# Reading a minibinder interface on a Nocardia RelE/ParE toxin

The target was a type II toxin-antitoxin system RelE/ParE family toxin from Nocardia, and the binder was a helical protein of 91 residues.

Target sequence: MCWVLYEILAEPEVVEFLYQLDPAGRAAADHRACLLAEQGPTLGEPYSRNLGDGVRELRFALSTSQQARITYWFPGGPLIIMLTAFIKQRQREMREVERAKLARKLCEAQHDRTYEHIITL

Starting binder: MSELEEVVKQFKEYKKKKPEDSFDILSDLKKSGDKLNKRGGKGKKYVVKFELYMLYGGDVEKAKEEKDKMSEEEYKKKYELFKKAFELAKQ

This is the structural model for those sequences.
């Protein structure tokens, strides 16, 4: 349905997060991911935030009281890799930034980008 | 010292050297790979990546070098060994 410039790949954490969503939450995630695939690096506030070190954060509501976050980066070519996913909590904001940056570091260190641990969404 | 005890020692060294909660962060990151392995065994290489990173003190290049040497049989054995060692070092 959407016209895409980028293929979105997801590490296991993001896959498990999406699997656990109810149908309304999954539809919200799919819609925002479709925007990301269409716009790539040009997607910005309020839908995406730059966290530094090449890591970005996709943002969307799951409900009136729950805000979801999915972190991602651009490894090169027409690819986006989603790294971590969580429900926003103020007490954990810095921890989640550190977690996403470490996830990117280890994702980037993969020698041949075989993506054997990454699933196409 | 057994191989298990040696790995536990190295994971504890990593935890001690990295006071910014990086051990706990790595634990969270590998958790989903462990779940996928229970469903069909697809995440062993993903999880072992984090464990090798810890084993070699955060040396990404050394961890990658050692990962690239492993056969499929070695991944299966190391996954089970490292999983046990990780739980022992976590407490």
């Amino acid at each position: 349905m959407c016209w895409v410039l980028y293929e979105i790949l997801a590490e296991p954490e993001v896959v498990e997060f999406l699997y656990q969503l109810d149908p309304a939450g999954r539809a919200a995630a799919d819609h925002r991911a479709c925007l990301l695939a269409e716009q790539g690096p040009t997607l910005g506030e309020p839908y995406s935030r730059n966290l530094g070190d090449g890591v970005r954060e996709l943002r969307f509501a799951l409900s009136t009281s729950q805000q979801a976050r999915i972190t991602y980066w651009f490894p090169g070519g027409p690819l986006i890799i989603m790294l971590t996913a969580f429900i926003k909590q103020r007490q954990r904001e810095m921890r989640e930034v550190e977690r996403a940056k470490l996830a990117r570091k280890l994702c980037e260190a993969q020698h041949d980008r075989t993506y054997e641990h990454i699933i196409t969404l | 010292m057994s191989e298990l005890e040696e790995v536990v020692k190295q994971f504890k060294e990593y935890k001690k050297k990295k006071p910014e909660d990086s051990f706990d962060i790595l634990s969270d990151l590998k958790k989903s790979g462990d779940k996928l392995n229970k469903r069909g065994g697809k995440g062993k290489k993903y999880v072992v990546k984090f464990e090798l990173y810890m084993l070699y003190g955060g040396d990404v290049e050394k961890a990658k070098e050692e990962k690239d040497k492993m056969s499929e049989e070695e991944y299966k054995k190391k996954y089970e060994l490292f999983k046990k060692a990780f739980e022992l070092a976590k407490q």

The site spanned two helical stretches of the target. One carried P12, E13 and E16, next to the loop residue E11. The other ran from R95 to Q110, with nonpolar L102, A103 and L106 in its middle. The binder faced this surface with helices 2, 3 and 4.

All structures and binding effects here were model predictions, and experiments might show something different. Each round applied edits to the current lead, meaning the best binder so far, which at first was the starting design.

## Where helices 2 and 3 met the target

In round 1, with D28N/Y46F applied, predicted binding was greatly reduced. Binder D28 had formed a salt bridge with target R95, while binder Y46 had rested against target E11, P12 and H117. The edits removed a charge and a hydroxyl group, but the variant could not be placed reliably on the target, so the cost of each remained unknown.

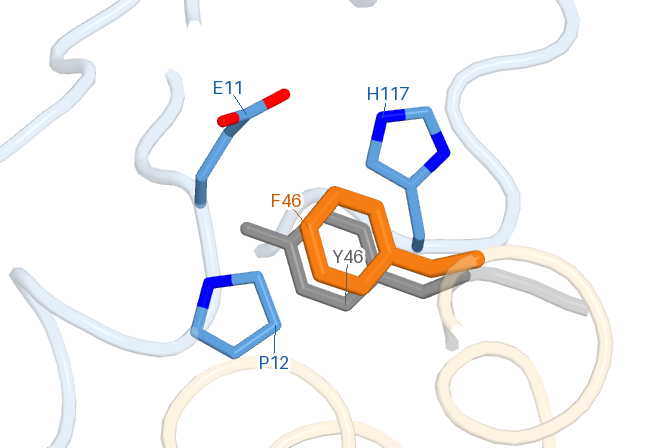
Binder Y46F near target E11, P12 and H117, with the variant laid onto the earlier pose, the old side chain in gray, the new in orange and target residues in blue. Here and below, any dashes link polar atoms that lie close in one sampled model; the text goes by what most predictions agree on, which may be fewer bonds.

Round 2 assessed G33M/K45N, and the binder was predicted to underperform the current lead badly. Binder G33 had only grazed target P12, and binder K45 had paired with the negative charge of target E116. No dependable complex emerged. Crowding by methionine and loss of the salt bridge were both plausible causes.

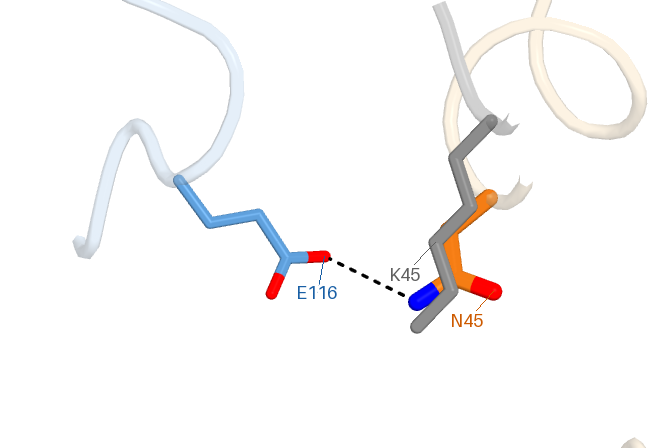
Binder K45N beside target E116.

On the prediction for round 3, L29I/R39I made binding much weaker. Binder L29 had nestled against target R99, L102 and A103, and binder R39 had made a salt bridge with target E16. Isoleucine cannot form that bridge, and its branching near the backbone suits helices less well than leucine's shape does. With the variant's position uncertain, these were only possible reasons. The starting design remained the current lead.

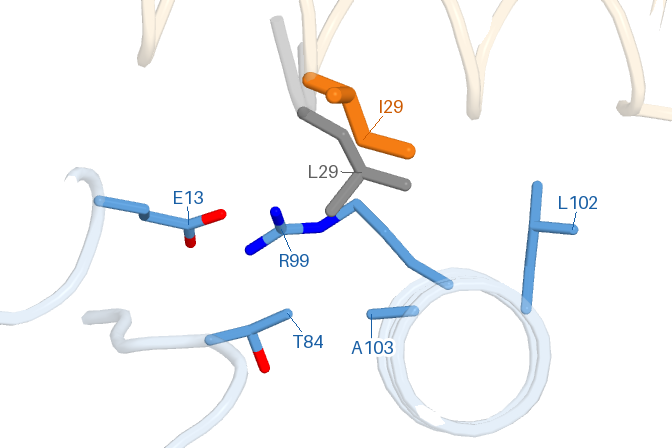
Binder L29I among target T84, R99, L102 and A103.

## Along the target helix from R95 to Q110

In terms of predicted binding, L29F/K64V in round 4 was a large improvement over the current lead. Binder F29 met target R99, L102 and A103, as leucine had, but with a broader nonpolar face. Binder V64 kept lysine's contacts with target A109 and Q110 and let go of H111. Elsewhere, binder D24 gained a salt bridge with target R95, while binder L26 left target L102.

Better burial of nonpolar surface was a reasonable inference, though neither edit could be credited alone. Both were carried forward.

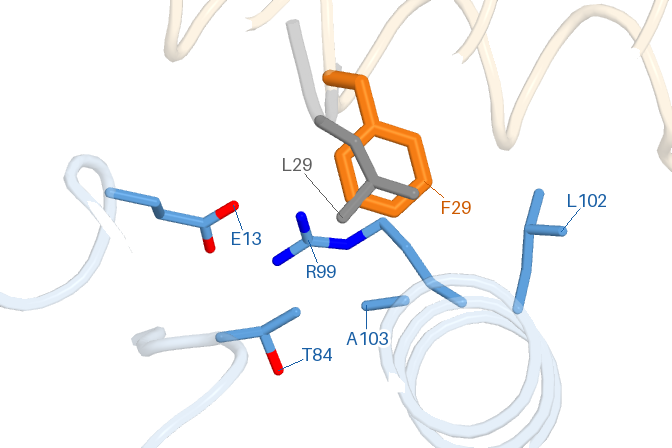
Binder L29F among target T84, R99, L102 and A103.

In round 5, the expected effect of I25E/D28M on affinity was strongly detrimental. Binder I25 had lain against target R95, E98 and R99, whereas glutamate reached only R99. Binder D28 had formed salt bridges with target R92 and R95, despite sitting near the similarly charged E96. Methionine touched target E96 and R99 but gave up those bridges. Any relief from repulsion was apparently outweighed by the losses, and the pair was dropped.

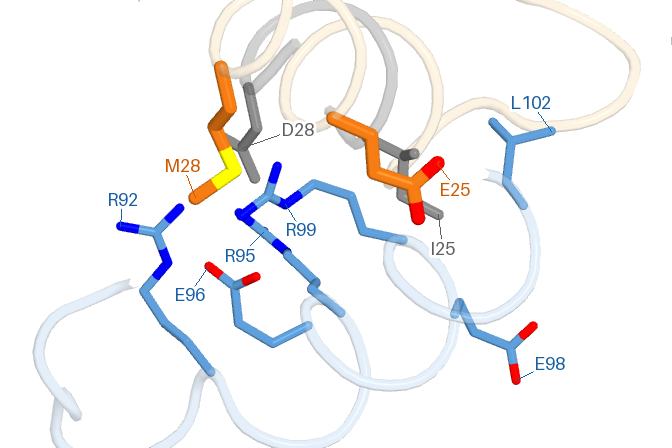
Binder I25E/D28M with target R92, R95, E96, E98 and R99.

Compared with the current lead, Y46L/F50Y in round 6 was predicted to reduce affinity sharply. Binder Y46 had contacted target P12 and hydrogen-bonded to E13, while binder F50 had covered target L102, A103 and L106. Leucine could not supply that hydrogen bond, and tyrosine may have pushed a hydroxyl into nonpolar surroundings. The model gave no trustworthy arrangement against which to check either idea.

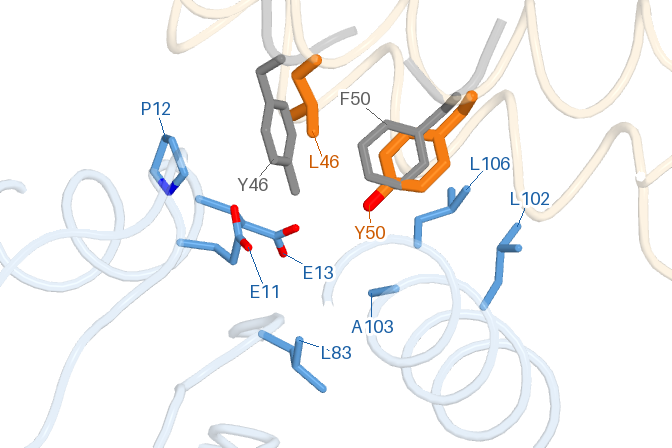
Binder Y46L/F50Y with target P12, E13, L102, A103 and L106.

With D28E/Y46M applied in round 7, modelled binding fell steeply. The affected contacts were binder D28's salt bridges to target R92 and R95, and binder Y46's hold on target P12 and E13. Glutamate preserved the charge at a longer reach, while methionine removed both ring and hydroxyl. The binding geometry was again unresolved, and the round 4 design stayed the current lead.

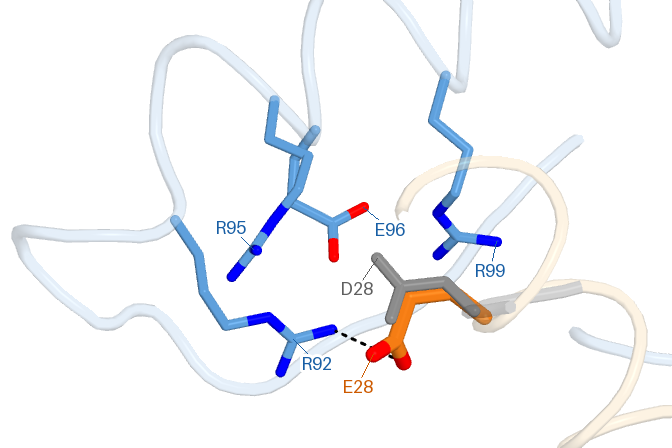
Binder D28E near target R92, R95, E96 and R99.

## Around target L102 and L106

Round 8 assessed K49Y, and the binder was predicted to perform much like the current lead. Binder K49 had formed a salt bridge with target E11. Tyrosine instead lay against target L106 and Q110 and hydrogen-bonded to the L106 backbone. Binder K45 also gained a salt bridge with target D112, while binder I25 lost touch with target R95. The gains and losses seemed to cancel, and the edit was not kept.

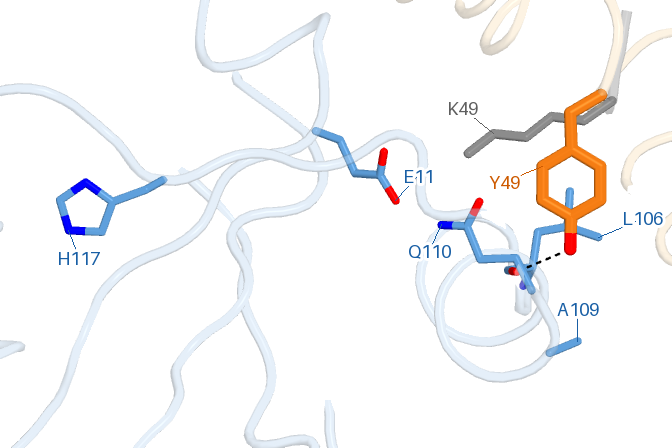
Binder K49Y with target E11, L106 and Q110.

On the prediction for round 9, K49Q/F50L made binding stronger. Binder Q49 exchanged the salt bridge to target E11 for a hydrogen bond and close contact with Q110. Binder L50 only brushed target L106, giving up most of phenylalanine's coverage. Other binder residues took up that surface: I25 and L26 reached target L102, and F29 reached target L106. Binder D24 and I25, meanwhile, parted from target R95.

The smaller residue at position 50 may have let helix 2 settle onto the nonpolar patch, although its effect could not be separated from that of Q49. Both edits joined the current lead.

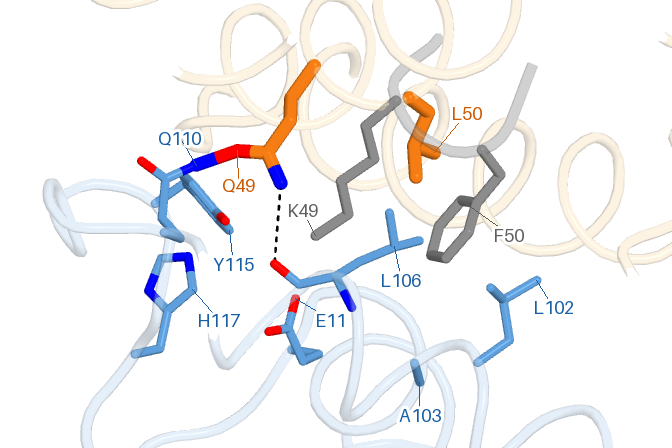
Binder K49Q/F50L with target E11, L102, A103, L106 and Q110.

For computed binding, I25F/F29M in round 10 was a step backward. Binder F25 added target R95 and E98 to isoleucine's contacts with R99 and L102. Binder M29, however, retained only target L102 and A103, where the ring had also reached T84, R99 and L106. The salt bridge from binder D28 to target R95 and the hydrogen bond from binder Q49 to target Q110 also disappeared. Wider contact at one position apparently did not repay the losses elsewhere.

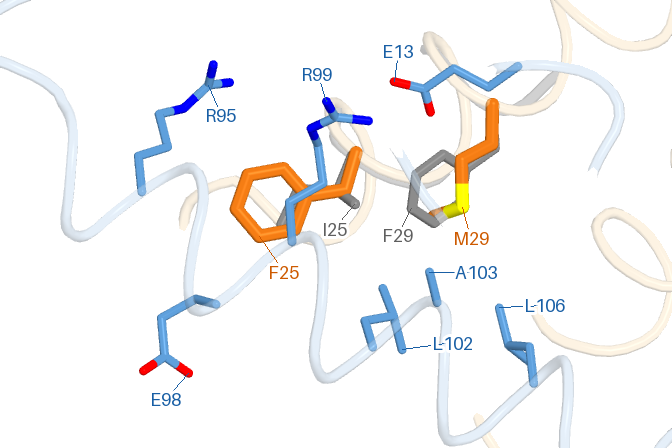
Binder I25F/F29M with target R95, E98, R99, L102, A103 and L106.

## Helix 4 and target A109 and Q110

In round 11, the expected effect of K67N on affinity was severely detrimental. Binder K67 had made only glancing contact with target Q110, and asparagine made no lasting contact at all. Binder Q49 lost its hydrogen bond to target Q110, though binder V64 now touched that residue. Lysine's length or charge may have supported this edge of the interface, but the contacts did not explain so large a loss.

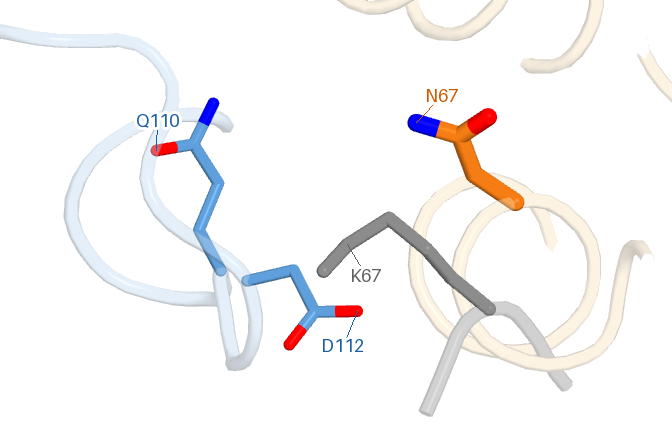
Binder K67N near target Q110 and D112.

Relative to the current lead, F29L/V64K in round 12 was predicted to lower affinity greatly. Binder L29 touched only target A103, a small part of the area that phenylalanine had spanned. Binder K64 still met target A109 and added H111. Reversing the round 4 edits thus supported their joint value in a new background, again without separating them.

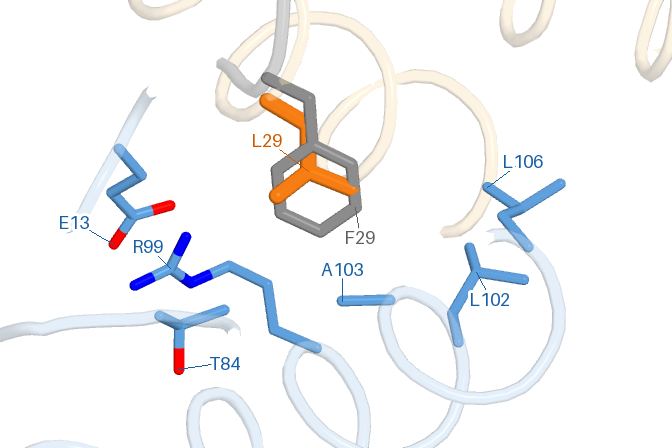
Binder F29L among target T84, R99, L102, A103 and L106.

With K42H/V60I applied in round 13, predicted binding was essentially maintained. At binder loop position 42, histidine skimmed target E116 and H117 just as lysine had. At binder position 60, isoleucine and valine both sat against target L106 and A109. The unchanged contacts fitted the outcome, and the round 9 design remained the current lead.

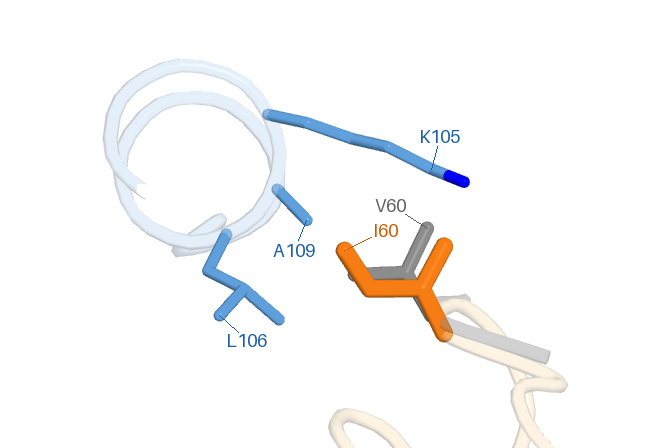
Binder V60I beside target K105, L106 and A109.

## The flanks at target E16 and K105

Round 14 assessed R39M, and the modelled binder fell far short of the current lead. Binder R39 had stretched along target E16 and Y19, forming a salt bridge with E16. Methionine found no stable partner, and a backbone hydrogen bond between binder L36 and target E16 vanished too. Because the edit stood alone, the loss belonged to this position. A flexible nonpolar chain seemed a poor substitute for arginine's charged tip.

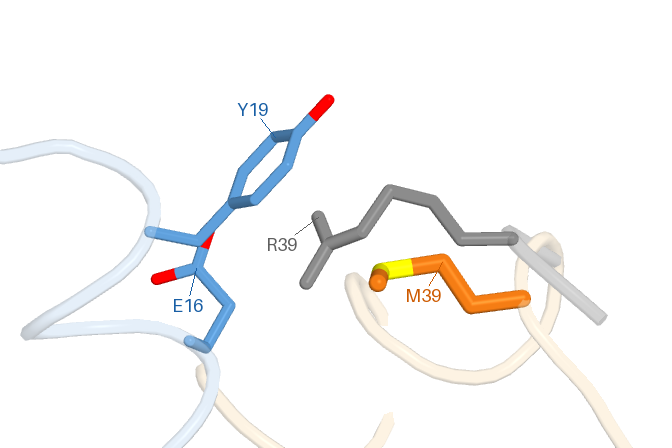
Binder R39M beside target E16 and Y19.

On the prediction for round 15, Y53A made binding weaker. Binder Y53 had hydrogen-bonded to target K105 while leaning on L106, and alanine was too short to do either. Binder L50 gained firmer contact with target L106, but binder V60 lost target A109. Tyrosine probably suited this spot because it could serve a polar and a nonpolar neighbour together.

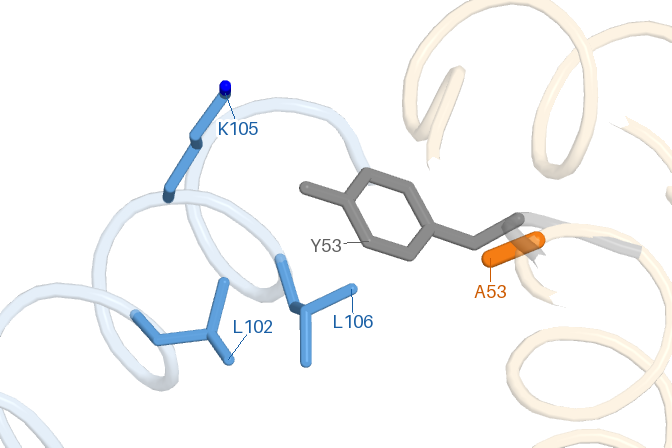
Binder Y53A near target L102, K105 and L106.

In terms of predicted binding, F29L/R39F in round 16 was a large step backward. Binder L29 held target R99 and A103 but lost T84, L102 and L106. Binder F39 kept neither of arginine's partners, target E16 and Y19, so an aromatic ring replaced those contacts no better than methionine had. Since R39M alone had been very costly, the share due to F29L was unclear.

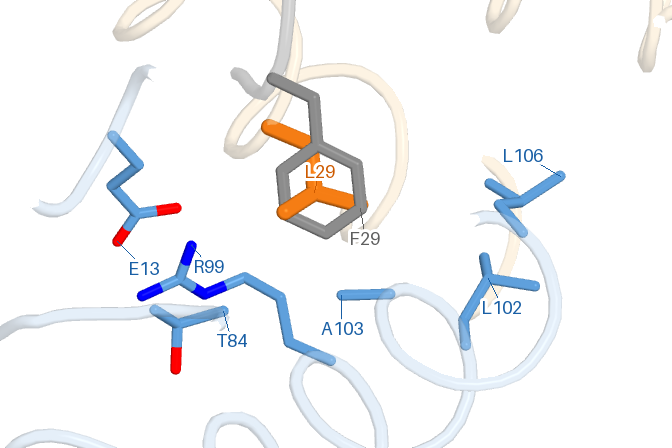
Binder F29L with target T84, R99, L102, A103 and L106.

## The target face from A103 to Q110

In round 17, the expected effect of F29L/Y53L on affinity was strongly detrimental. Binder F29 had reached from target T84 across to L106, and binder Y53 had engaged target K105 and L106. The leucines offered less surface and no side-chain hydrogen bond. That explanation stayed tentative, because the variant had no well-defined placement. The round 9 design was still the current lead.

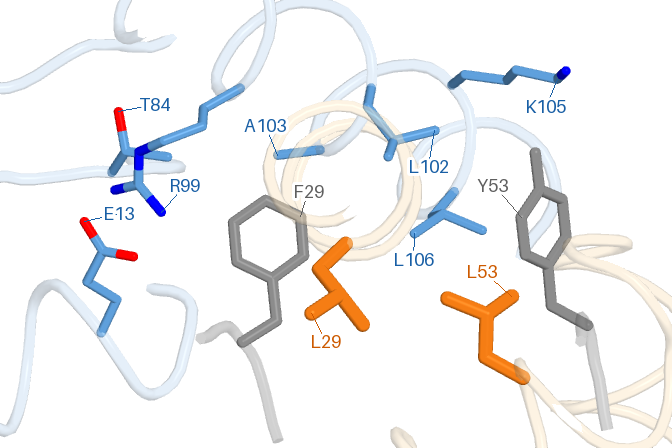
Binder F29L/Y53L, with the variant laid onto the earlier pose, near target T84, R99, L102, A103, K105 and L106.

Compared with the current lead, Q49F in round 18 was predicted to enhance affinity. Binder F49 gave up glutamine's hydrogen bond to target Q110, but stayed against that residue and extended onto L106. The gain came even though binder D28 lost its salt bridge with target R95 and binder F29 withdrew from target L102 and L106.

Covering target L106 with a nonpolar ring may have been worth more than the hydrogen bond. Tyrosine had reached the same residues in round 8 without benefit, but it carried a hydroxyl, replaced a salt-bridging lysine and had binder F50 as its neighbour. The value of a ring here may therefore have depended on context. Q49F was kept.

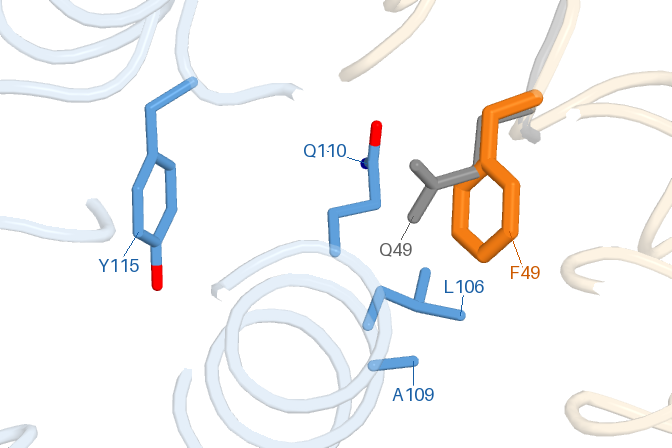
Binder Q49F with target L106, A109, Q110 and Y115.

## The interface as a whole

The best design overall came from round 18 and differed from the start by L29F/K49F/F50L/K64V. It was predicted to bind far better than the starting binder, and its interface was modelled with confidence.

Final binder: MSELEEVVKQFKEYKKKKPEDSFDILSDFKKSGDKLNKRGGKGKKYVVFLELYMLYGGDVEKAVEEKDKMSEEEYKKKYELFKKAFELAKQ

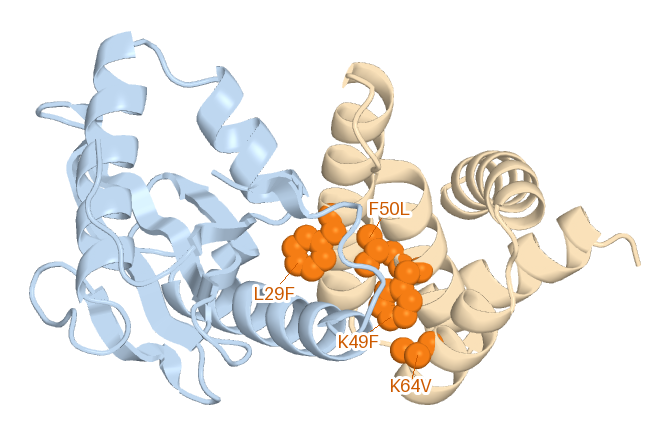
The whole final complex, with the target in pale blue, the binder in pale orange and side chains that differ from the start as orange spheres.

The predictions favored nonpolar coverage of the target's surface from R99 to Q110. Binder F29 lay against target T84, R99 and A103, binder I25 and L26 covered target L102, binder F49 met target L106 and Q110, and binder V64 sat on target A109. Phenylalanine at position 49 was supported by a single edit. F29 and V64 were favored as a pair, and the smaller L50 only alongside a change at position 49.

Around that core, the predictions favored long or polar binder side chains: arginine at 39 for target E16, tyrosine at 53 for target K105 and L106, and lysine at 67 near target Q110. Binder positions 42 and 60 tolerated the changes tried.

The clearest things to avoid were removing the charge of binder R39 or K67 and trimming away the Y53 ring. Every variant that replaced binder F29 with a smaller or nonaromatic side chain also lost predicted affinity. The same held for variants altering binder I25, D28, G33, K45 or Y46, but all of these came with a second edit, so the case for keeping each residue was less direct.